# Reading a minibinder's interface with a DUF5655 protein

The target is a DUF5655 domain-containing protein from Nonomuraea, or possibly one domain of it: MDSWTVERHLDGKSAEVVGLYHRFIELAEGCGPFGYAVSKSAIVLKGTRRGFAGVVPGATGLKGFFDLRREVSDRRISRCDPYTKRLFVAQWSVSSAGDLDDEFAGWLREAYAVGQGAHLQGPPLR

The starting design is a minibinder of 72 residues: QEEEEEEEEVEAAADKFLRTFGVSSGSRSRVKRLLREKMRADGSLLAAEFFSPDFLLDLRRSFVAEARRRRQ

The predicted pose of the binder on its target:
């Protein structure tokens, strides 16, 4: 059984990518407490009800996903697909600190609310 | 509503698994049970993970291992 950790995902990555990862985590910490579930495929952030975001450090930036209650469209979003009646999965990428702006932080906050179960408190989106 | 949402996630992931590996629909309930076990361990990471080959291959390993035990 392979043991994957945040450090293993960051091993060999540039200082810029490591910095981007830490900036991403700072934004997530700003939303409130959360846990980690780290696998080979991603560093996943967990709320009290479910995982809400994943991040994969790469050679030149970060890739990841958010579980969101709405569809989003942006140059940083490569796909945004329906997943359940209540959720979409947005796949994103960022390559510079400027990509981690207030709008990105807003998406992360929305994902965090899903991690806390906000999507279960209302009617299905579709 | 919580159970309905979880069931939708399990169904989507099971469909992906069965199609990806050509597994008979008769094994669907076993696949769903294994998925629920992994979802509980991973805190419902399934939305993100069922697009991941690593997750699907790990699920397949669990599926194969269980099938071998049942034959004993």
């Amino acid at each position: 059984m392979d043991s994957w950790t945040v450090e293993r995902h960051l091993d060999g990555k540039s200082a810029e990518v490591v910095g981007l990862y830490h900036r991403f985590i700072e934004l997530a910490e700003g939303c409130g407490p959360f846990g980690y579930a780290v696998s080979k495929s991603a560093i996943v952030l967990k709320g009290t009800r479910r995982g809400f975001a994943g991040v994969v450090p790469g050679a030149t930036g970060l890739k990841g996903f958010f579980d969101l209650r709405r569809e989003v469209s942006d140059r940083r979003i490569s796909r945004c697909d329906p997943y359940t009646k209540r959720l979409f999965v947005a796949q994103w990428s960022v390559s510079s600190a400027g990509d981690l702006d207030d709008e990105f932080a807003g998406w992360l906050r929305e994902a965090y609310a899903v991690g806390q179960g906000a999507h279960l408190q209302g009617p299905p989106l579709r | 509503q919580e159970e309905e949402e979880e069931e939708e996630e399990v169904e989507a992931a099971a469909d992906k698994f069965l199609r990806t590996f050509g597994v008979s629909s008769g094994s669907r309930s076993r696949v769903k049970r294994l998925l629920r076990e992994k979802m509980r361990a991973d805190g419902s990471l399934l939305a993100a993970e069922f697009f991941s080959p690593d997750f699907l291959l790990d699920l397949r390993r669990s599926f194969v291992a269980e099938a071998r035990r049942r034959r004993q």

The site lies mostly on the target's strands, where Val44, Phe65, Tyr83 and Val89 offer nonpolar and aromatic surface. It also includes charged target residues, among them Lys40, Arg50, Lys63, Asp67 and Asp81. Every structure and binding outcome here comes from computation, not measurement. Substitutions are always in the binder, and each mutant is built from, and compared with, the best design so far.

## Helix 1 and the central loop

Q: Do isoleucine in place of Glu2, arginine in place of Glu9 and leucine in place of Phe50 strengthen binding?

A: No, predicted binding gets weaker, and we keep the starting design. The first two substitutions remove negative charges from helix 1, and the third removes a ring from the central loop, between helices 2 and 3. Neither design can be placed reliably on the target, so contacts cannot explain the difference.

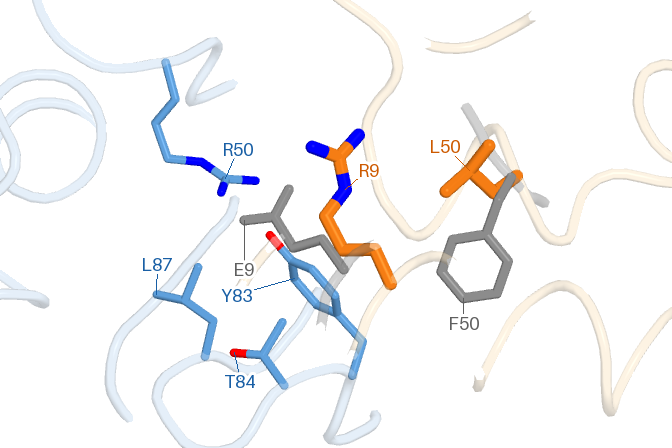
Arginine in place of Glu9 and leucine in place of Phe50, with old side chains gray, new ones orange, and target Arg50, Tyr83, Thr84 and Leu87 blue. Dashes in these pictures mark polar contacts in a single prediction; the text goes by what most predictions agree on, which may be fewer bonds.

Q: In brief, what is the expected effect of valine in place of Leu45?

A: It is expected to enhance binding, and this mutant becomes the best design so far. The binder now takes a definite position, with Val45 in its loop resting against target Ala37 and Lys46. Valine is shorter than leucine and branches nearer the backbone, so it may fit this surface better or steady an extended loop.

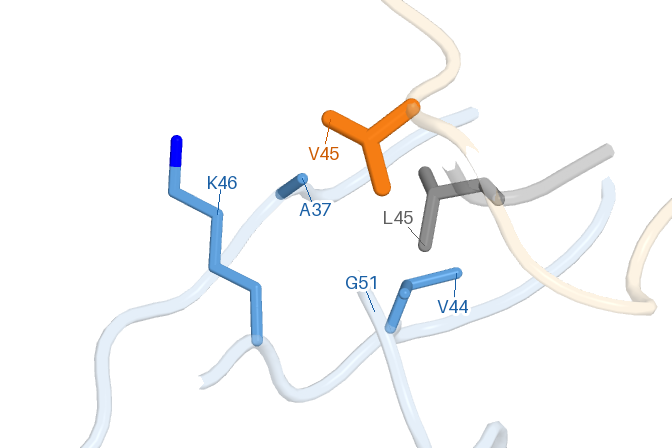
Valine in place of Leu45, with target Ala37, Val44, Lys46 and Gly51.

Q: Is a mutant with methionine in place of Gln1, proline in place of Glu9, threonine in place of Lys16 and isoleucine in place of Val45 an upgrade or a downgrade?

A: A large predicted downgrade, with no dependable placement on the target. Before the change, the binder's Glu9 forms a salt bridge with target Arg50 and a hydrogen bond with target Tyr83, while its Lys16 pairs with target Asp81. Both charges go, and proline may distort helix 1, but we cannot separate the four effects.

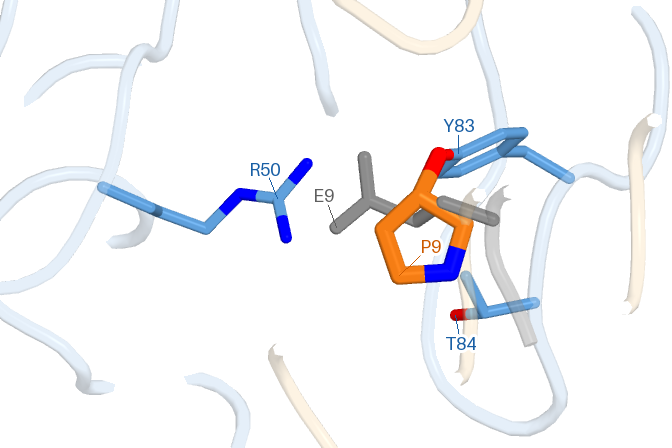
Proline in place of Glu9, with target Arg50, Tyr83 and Thr84.

Q: Can you tell whether isoleucine in place of Glu5, proline in place of Val45, phenylalanine in place of Leu46 and tyrosine in place of Phe55 affect binding?

A: They seem to: predicted binding weakens greatly, and the binder's position becomes uncertain. Isoleucine cannot reproduce the salt bridges from binder Glu5 to target Arg49 and Arg50. Proline may also disturb the neighbouring backbone hydrogen bond between binder Leu46 and target Gly51. Phe55, in the binder's helix 3, has only a glancing contact to lose.

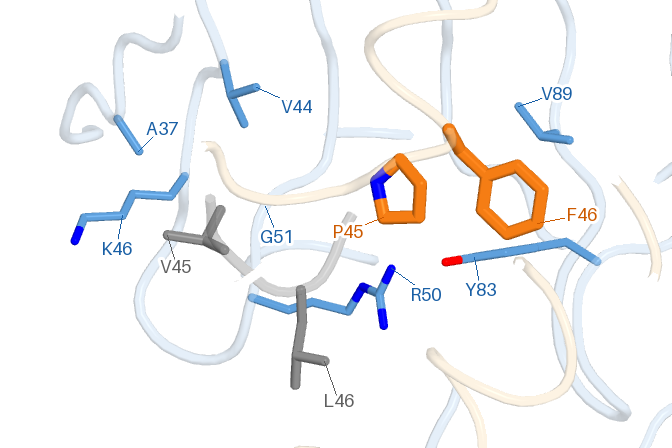
Phenylalanine in place of Leu46 and proline in place of Val45, overlaid on the earlier pose, with target Ala37, Lys46, Arg50 and Gly51.

Q: What happens to binding strength with serine in place of Glu8, leucine in place of Glu9, histidine in place of Ala47 and aspartate in place of Glu49?

A: Predicted strength decreases, and no clear complex emerges. In the best design so far, Glu8 lies against target Thr84 and Lys85, Ala47 against target Gly51, and Glu49 reaches target Ser39 with a hydrogen bond. Shorter reach, a crowded loop or the missing charge of binder Glu9 could each contribute.

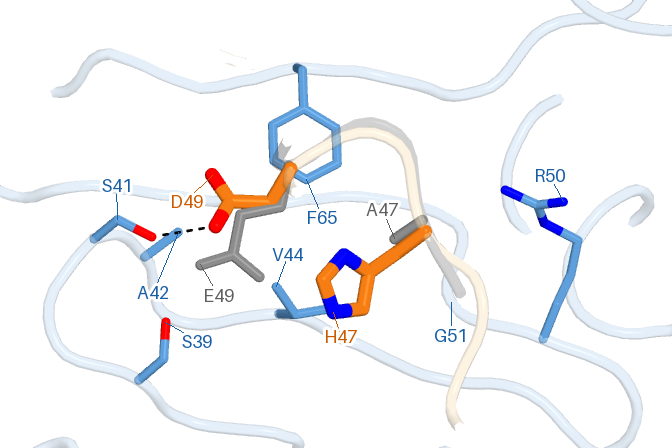
Aspartate in place of Glu49 and histidine in place of Ala47, with target Ser39, Val44, Gly51 and Phe65.

Q: How would you characterise the bound state with serine in place of Glu9, glutamate in place of Ala41 and valine in place of Leu46?

A: It is predicted to be strongly destabilised, and its geometry is unresolved. Serine cannot keep the salt bridge to target Arg50, and valine may alter how the loop meets target Arg50 and Gly51. Ala41, in the binder's helix 2, has no consistent partner on the target, so its part is unclear.

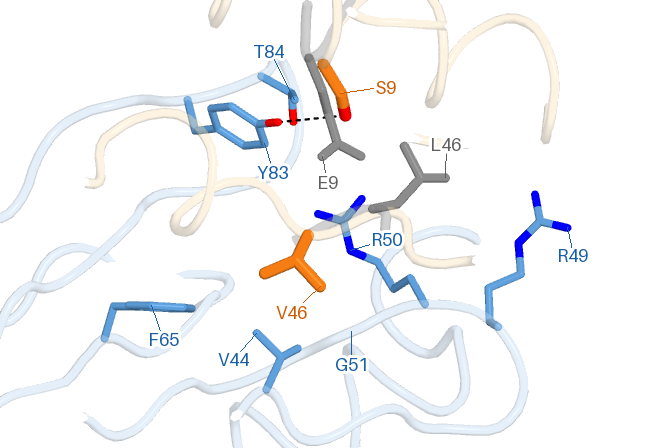
Valine in place of Leu46 and serine in place of Glu9, with target Arg50, Gly51 and Tyr83.

## The loop over the target's strands

Q: Does methionine in place of Phe51 strengthen binding?

A: No, modelled binding gets weaker, and the binder no longer settles into a clear position. The ring of its Phe51 lies against target Tyr83 and Val89. A flexible methionine may support that contact less well, at least with the rest of the binder as it stands.

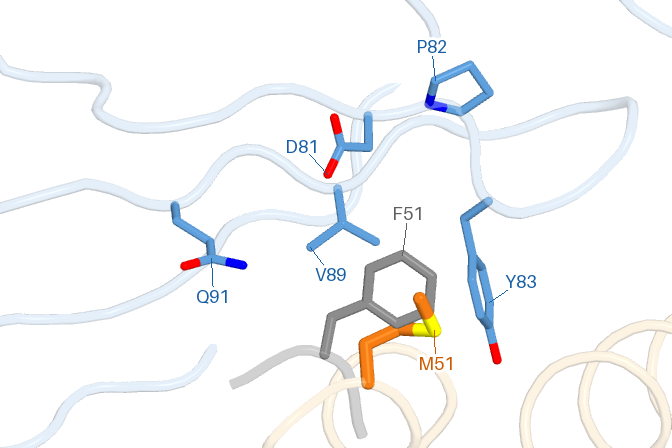
Methionine in place of Phe51, with target Asp81, Tyr83 and Val89.

Q: What should we expect from methionine in place of Gly43, tyrosine in place of Leu46 and lysine in place of Glu49?

A: Binding is expected to diminish. Gly43 of the binder only brushes target Ala37, but its Glu49 hydrogen-bonds to target Ser39 and lies along target Val44 and Phe65. Reversing that charge while adding bulk nearby may upset the loop, though we have no trustworthy structure of the mutant complex to check.

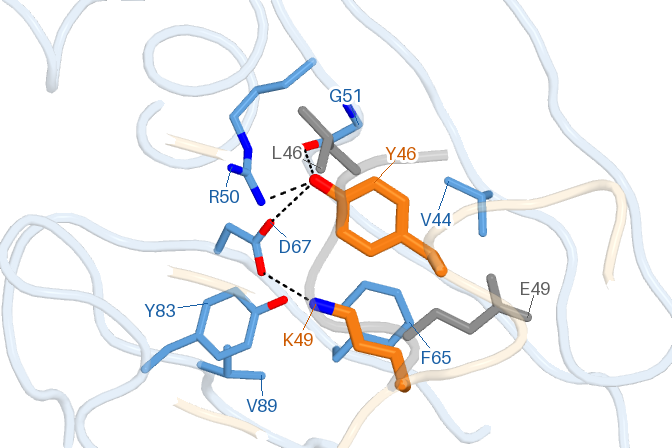
Lysine in place of Glu49 and tyrosine in place of Leu46, with target Val44, Arg50, Gly51 and Phe65.

Q: Is histidine in place of Ala47, on its own, an upgrade or a downgrade?

A: A predicted downgrade, leaving the binder's placement in doubt. Its Ala47 sits against target Gly51 and makes a backbone hydrogen bond to target Tyr83. Such a close approach probably leaves too little room for a ring.

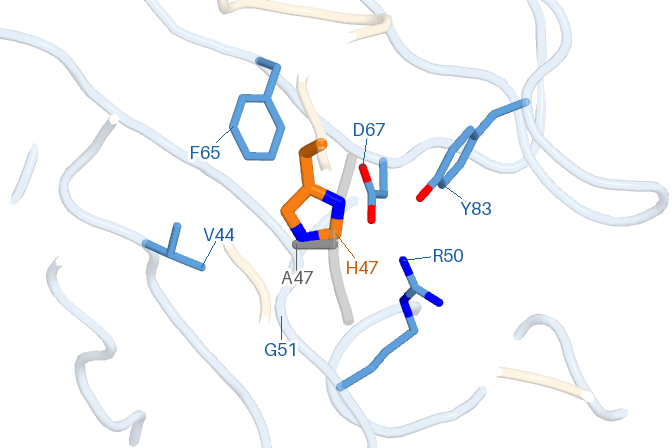
Histidine in place of Ala47, overlaid on the earlier pose, with target Gly51, Phe65 and Tyr83.

Q: Would you say that glycine in place of Ser44, serine in place of Ala47 and glycine in place of Ala48 affect binding?

A: They seem to: predicted binding improves greatly, and all three are carried forward. The binder's Ser47 keeps alanine's contacts and adds one with target Phe65. Its Gly48 gives up packing against target Phe65, Tyr83 and Val89 but keeps a backbone hydrogen bond to target Asp67. Its Gly44 loses a faint touch on target Ser39, and farther off its Glu9 gains contact with target Thr84. The glycines may let the loop settle with less strain, but the credit belongs to the set.

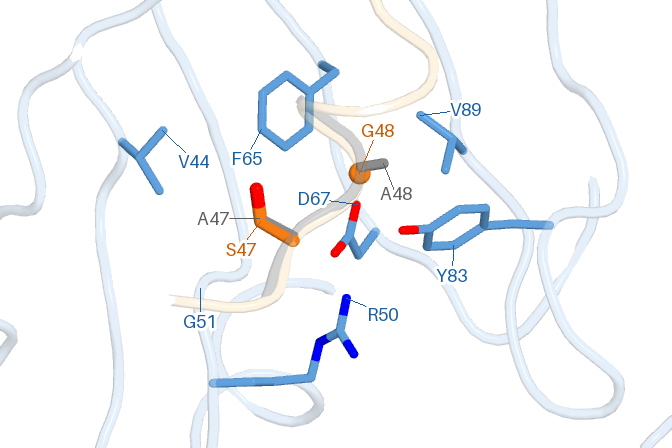
Serine in place of Ala47 and glycine in place of Ala48, with target Gly51, Phe65, Asp67 and Tyr83.

Q: What is the impact on binding strength of methionine in place of Leu46, lysine in place of Phe50, tyrosine in place of Asp54 and glutamate in place of Asp58?

A: Computed strength decreases sharply, with no reliable arrangement of the complex. In the binder's helix 3, Asp54 pairs with target Lys63 and Asp58 with target Lys40. Glutamate keeps the charge whereas tyrosine removes it, which makes position 54 a suspect, although the loop substitutions could matter too.

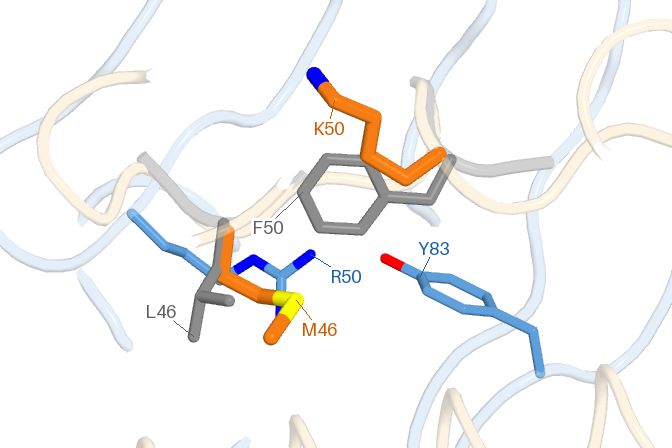
Methionine in place of Leu46 and lysine in place of Phe50, with target Arg50 and Tyr83.

Q: How does the bound state respond to valine in place of Gly48?

A: It is strongly destabilised in the prediction. Valine touches target Phe65, but the backbone hydrogen bond to target Asp67 disappears. Elsewhere, binder Glu5 gains packing with target His119, while the losses include the salt bridge from binder Lys16 to target Asp81. Since alanine and glycine both allow the bond to Asp67, the branched side chain probably forces the backbone out of position.

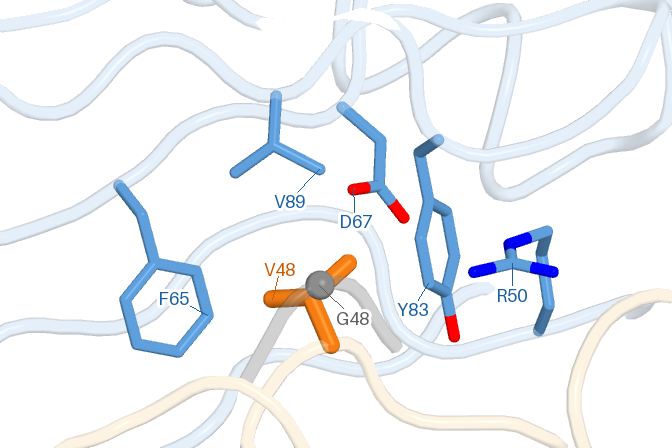
Valine in place of Gly48, with target Phe65, Asp67 and Tyr83.

## The flanking helices and the loop between them

Q: Does tryptophan in place of Glu2 strengthen binding?

A: No, predicted binding stays about the same, and we keep Glu2. Either side chain rests against target Arg49, which suggests that this tip of helix 1 is fairly indifferent to size and charge.

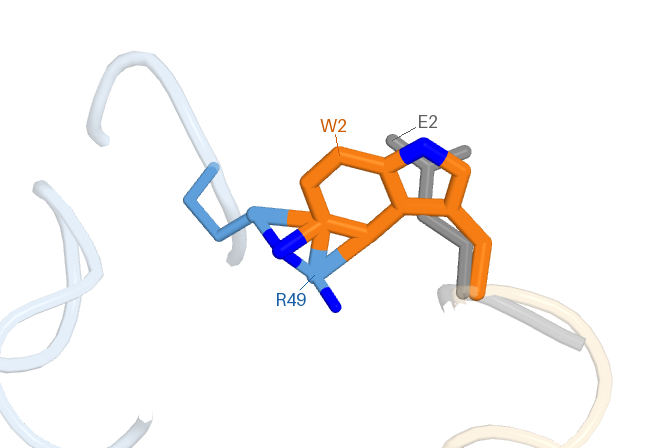
Tryptophan in place of Glu2, with target Arg49.

Q: What is the expected effect of lysine in place of Glu5, glycine in place of Glu49, leucine in place of Phe50 and asparagine in place of Phe51?

A: Binding is expected to diminish greatly, and the mutant finds no convincing position. Lysine brings positive charge to a position facing target Arg49 and Arg50. Glycine removes the side chain that reaches target Ser39 and Ser41, and asparagine offers a polar group where a ring meets target Tyr83 and Val89. Any of these could be costly.

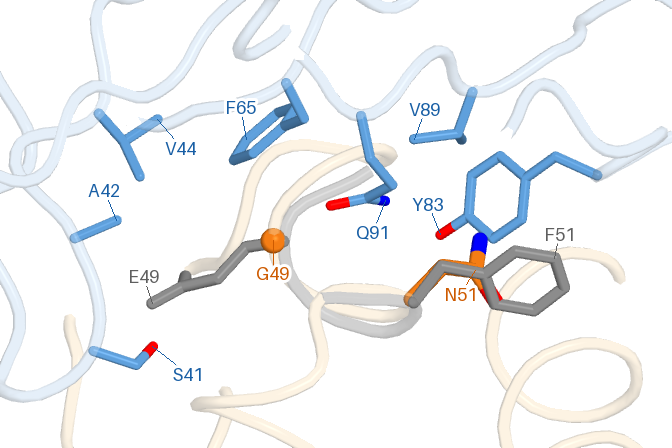
Glycine in place of Glu49 and asparagine in place of Phe51, overlaid on the earlier pose, with target Ser41, Phe65, Tyr83 and Val89.

Q: Is leucine in place of Ser47 an upgrade or a downgrade?

A: A large downgrade in predicted binding. The backbone hydrogen bond to target Tyr83 survives, but packing against target Gly51 and Phe65 is lost, and binder Glu49 leaves target Val44. A new backbone hydrogen bond from binder Phe51 to target Gln91 evidently does not compensate. As with histidine, the side chain seems too big.

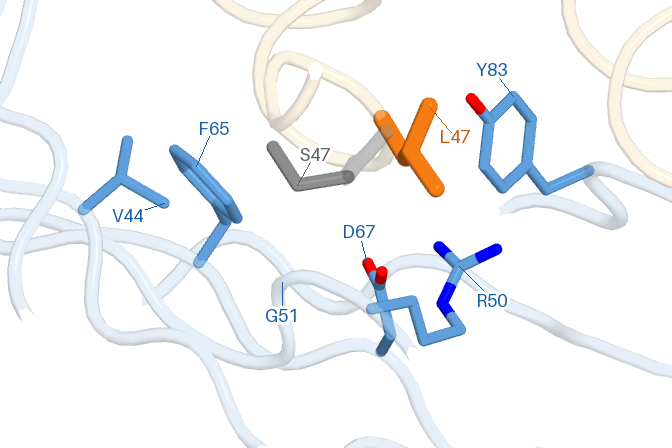
Leucine in place of Ser47, with target Val44, Gly51, Phe65 and Tyr83.

Q: Do isoleucine in place of Glu9, methionine in place of Asp42, methionine in place of Phe51 and glutamate in place of Asp58 affect binding?

A: They seem to: predicted binding improves, giving a new best design so far. The binder's Ile9 stays against target Tyr83 but gives up the hydrogen bond to it and the salt bridge to target Arg50. Its Met42 still meets target Ser39, its Met51 still meets target Tyr83 and Val89, and its longer Glu58 adds packing to the salt bridge with target Lys40.

Elsewhere, the backbone hydrogen bond to target Tyr83 passes from binder Ser47 to Gly48, while binder Glu5 and Glu49 gain packing with target Arg50 and Ala42, respectively. Recall that Met51 alone is unfavorable in an earlier design. Its companions may outweigh that cost, or the altered loop may suit it better.

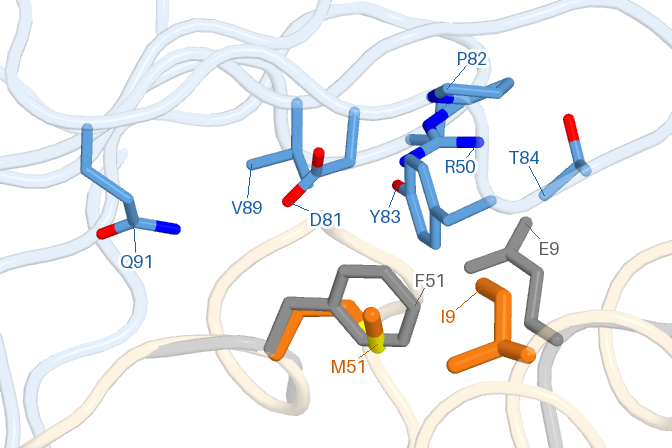
Methionine in place of Phe51 and isoleucine in place of Glu9, with target Arg50, Tyr83 and Val89.

Q: What does tryptophan in place of Ile9 do to binding strength?

A: Predicted strength decreases, so Ile9 stays. Tryptophan only grazes target Tyr83, which also loses its hydrogen bond with binder Gly48 and its packing with binder Met51. The salt bridge from binder Asp54 to target Lys63 goes too. New contacts, such as binder Phe50 against target Tyr83, suggest that the bulky ring shifts the interface into a poorer fit.

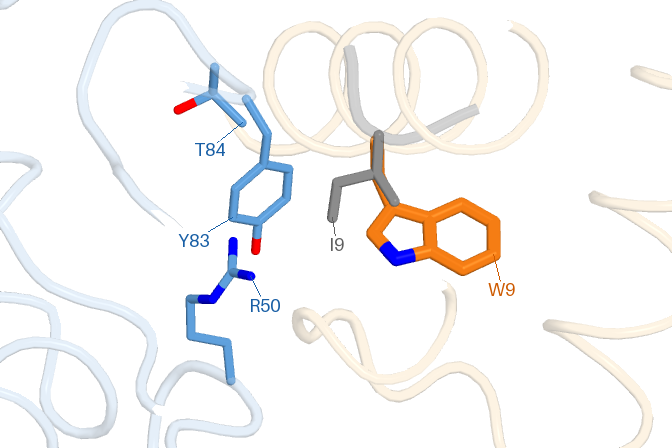
Tryptophan in place of Ile9, with target Arg50, Tyr83 and Thr84.

## The interface as a whole

The best design overall carries Ile9, Met42, Gly44, Val45, Ser47, Gly48, Met51 and Glu58. Its interface is modelled with confidence, and its predicted binding is far better than that of the starting design.

Its sequence is: QEEEEEEEIVEAAADKFLRTFGVSSGSRSRVKRLLREKMRAMGGVLSGEFMSPDFLLELRRSFVAEARRRRQ

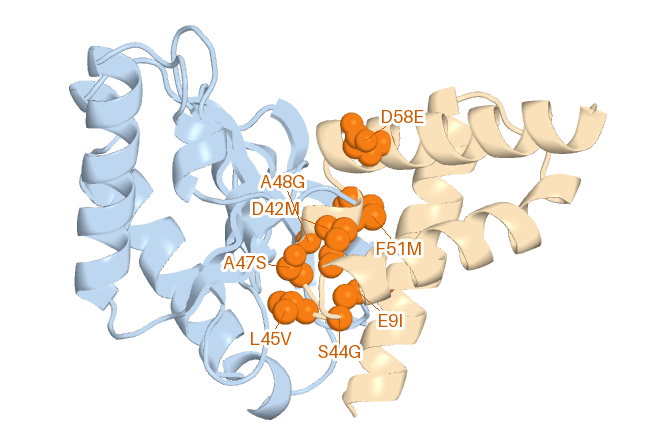
The whole final complex, with the target pale blue, the binder pale orange and side chains that differ from the start as orange spheres.

The predictions favor a binder whose loop lies close to the target, with backbone hydrogen bonds from its Leu46 to target Gly51 and from its Gly48 to target Asp67 and Tyr83. In that loop they prefer valine to leucine at 45, and small residues at 47 and 48, with serine and glycine the best pairing tried. Binder Glu49 reaches target Ser39 and Ser41, and a nonpolar side chain at 51 covers target Tyr83 and Val89.

On the helices, the favored design sets isoleucine at 9 against target Tyr83 and pairs its Glu4, Glu5, Asp54 and Glu58 with target Lys85, Arg50, Lys63 and Lys40, respectively, and its Lys16 with target Asp81, although none of these pairs is tested alone. The clearest thing to avoid is bulk where the fit appears close: histidine or leucine at 47, valine at 48 and tryptophan at 9 each weaken predicted binding on their own.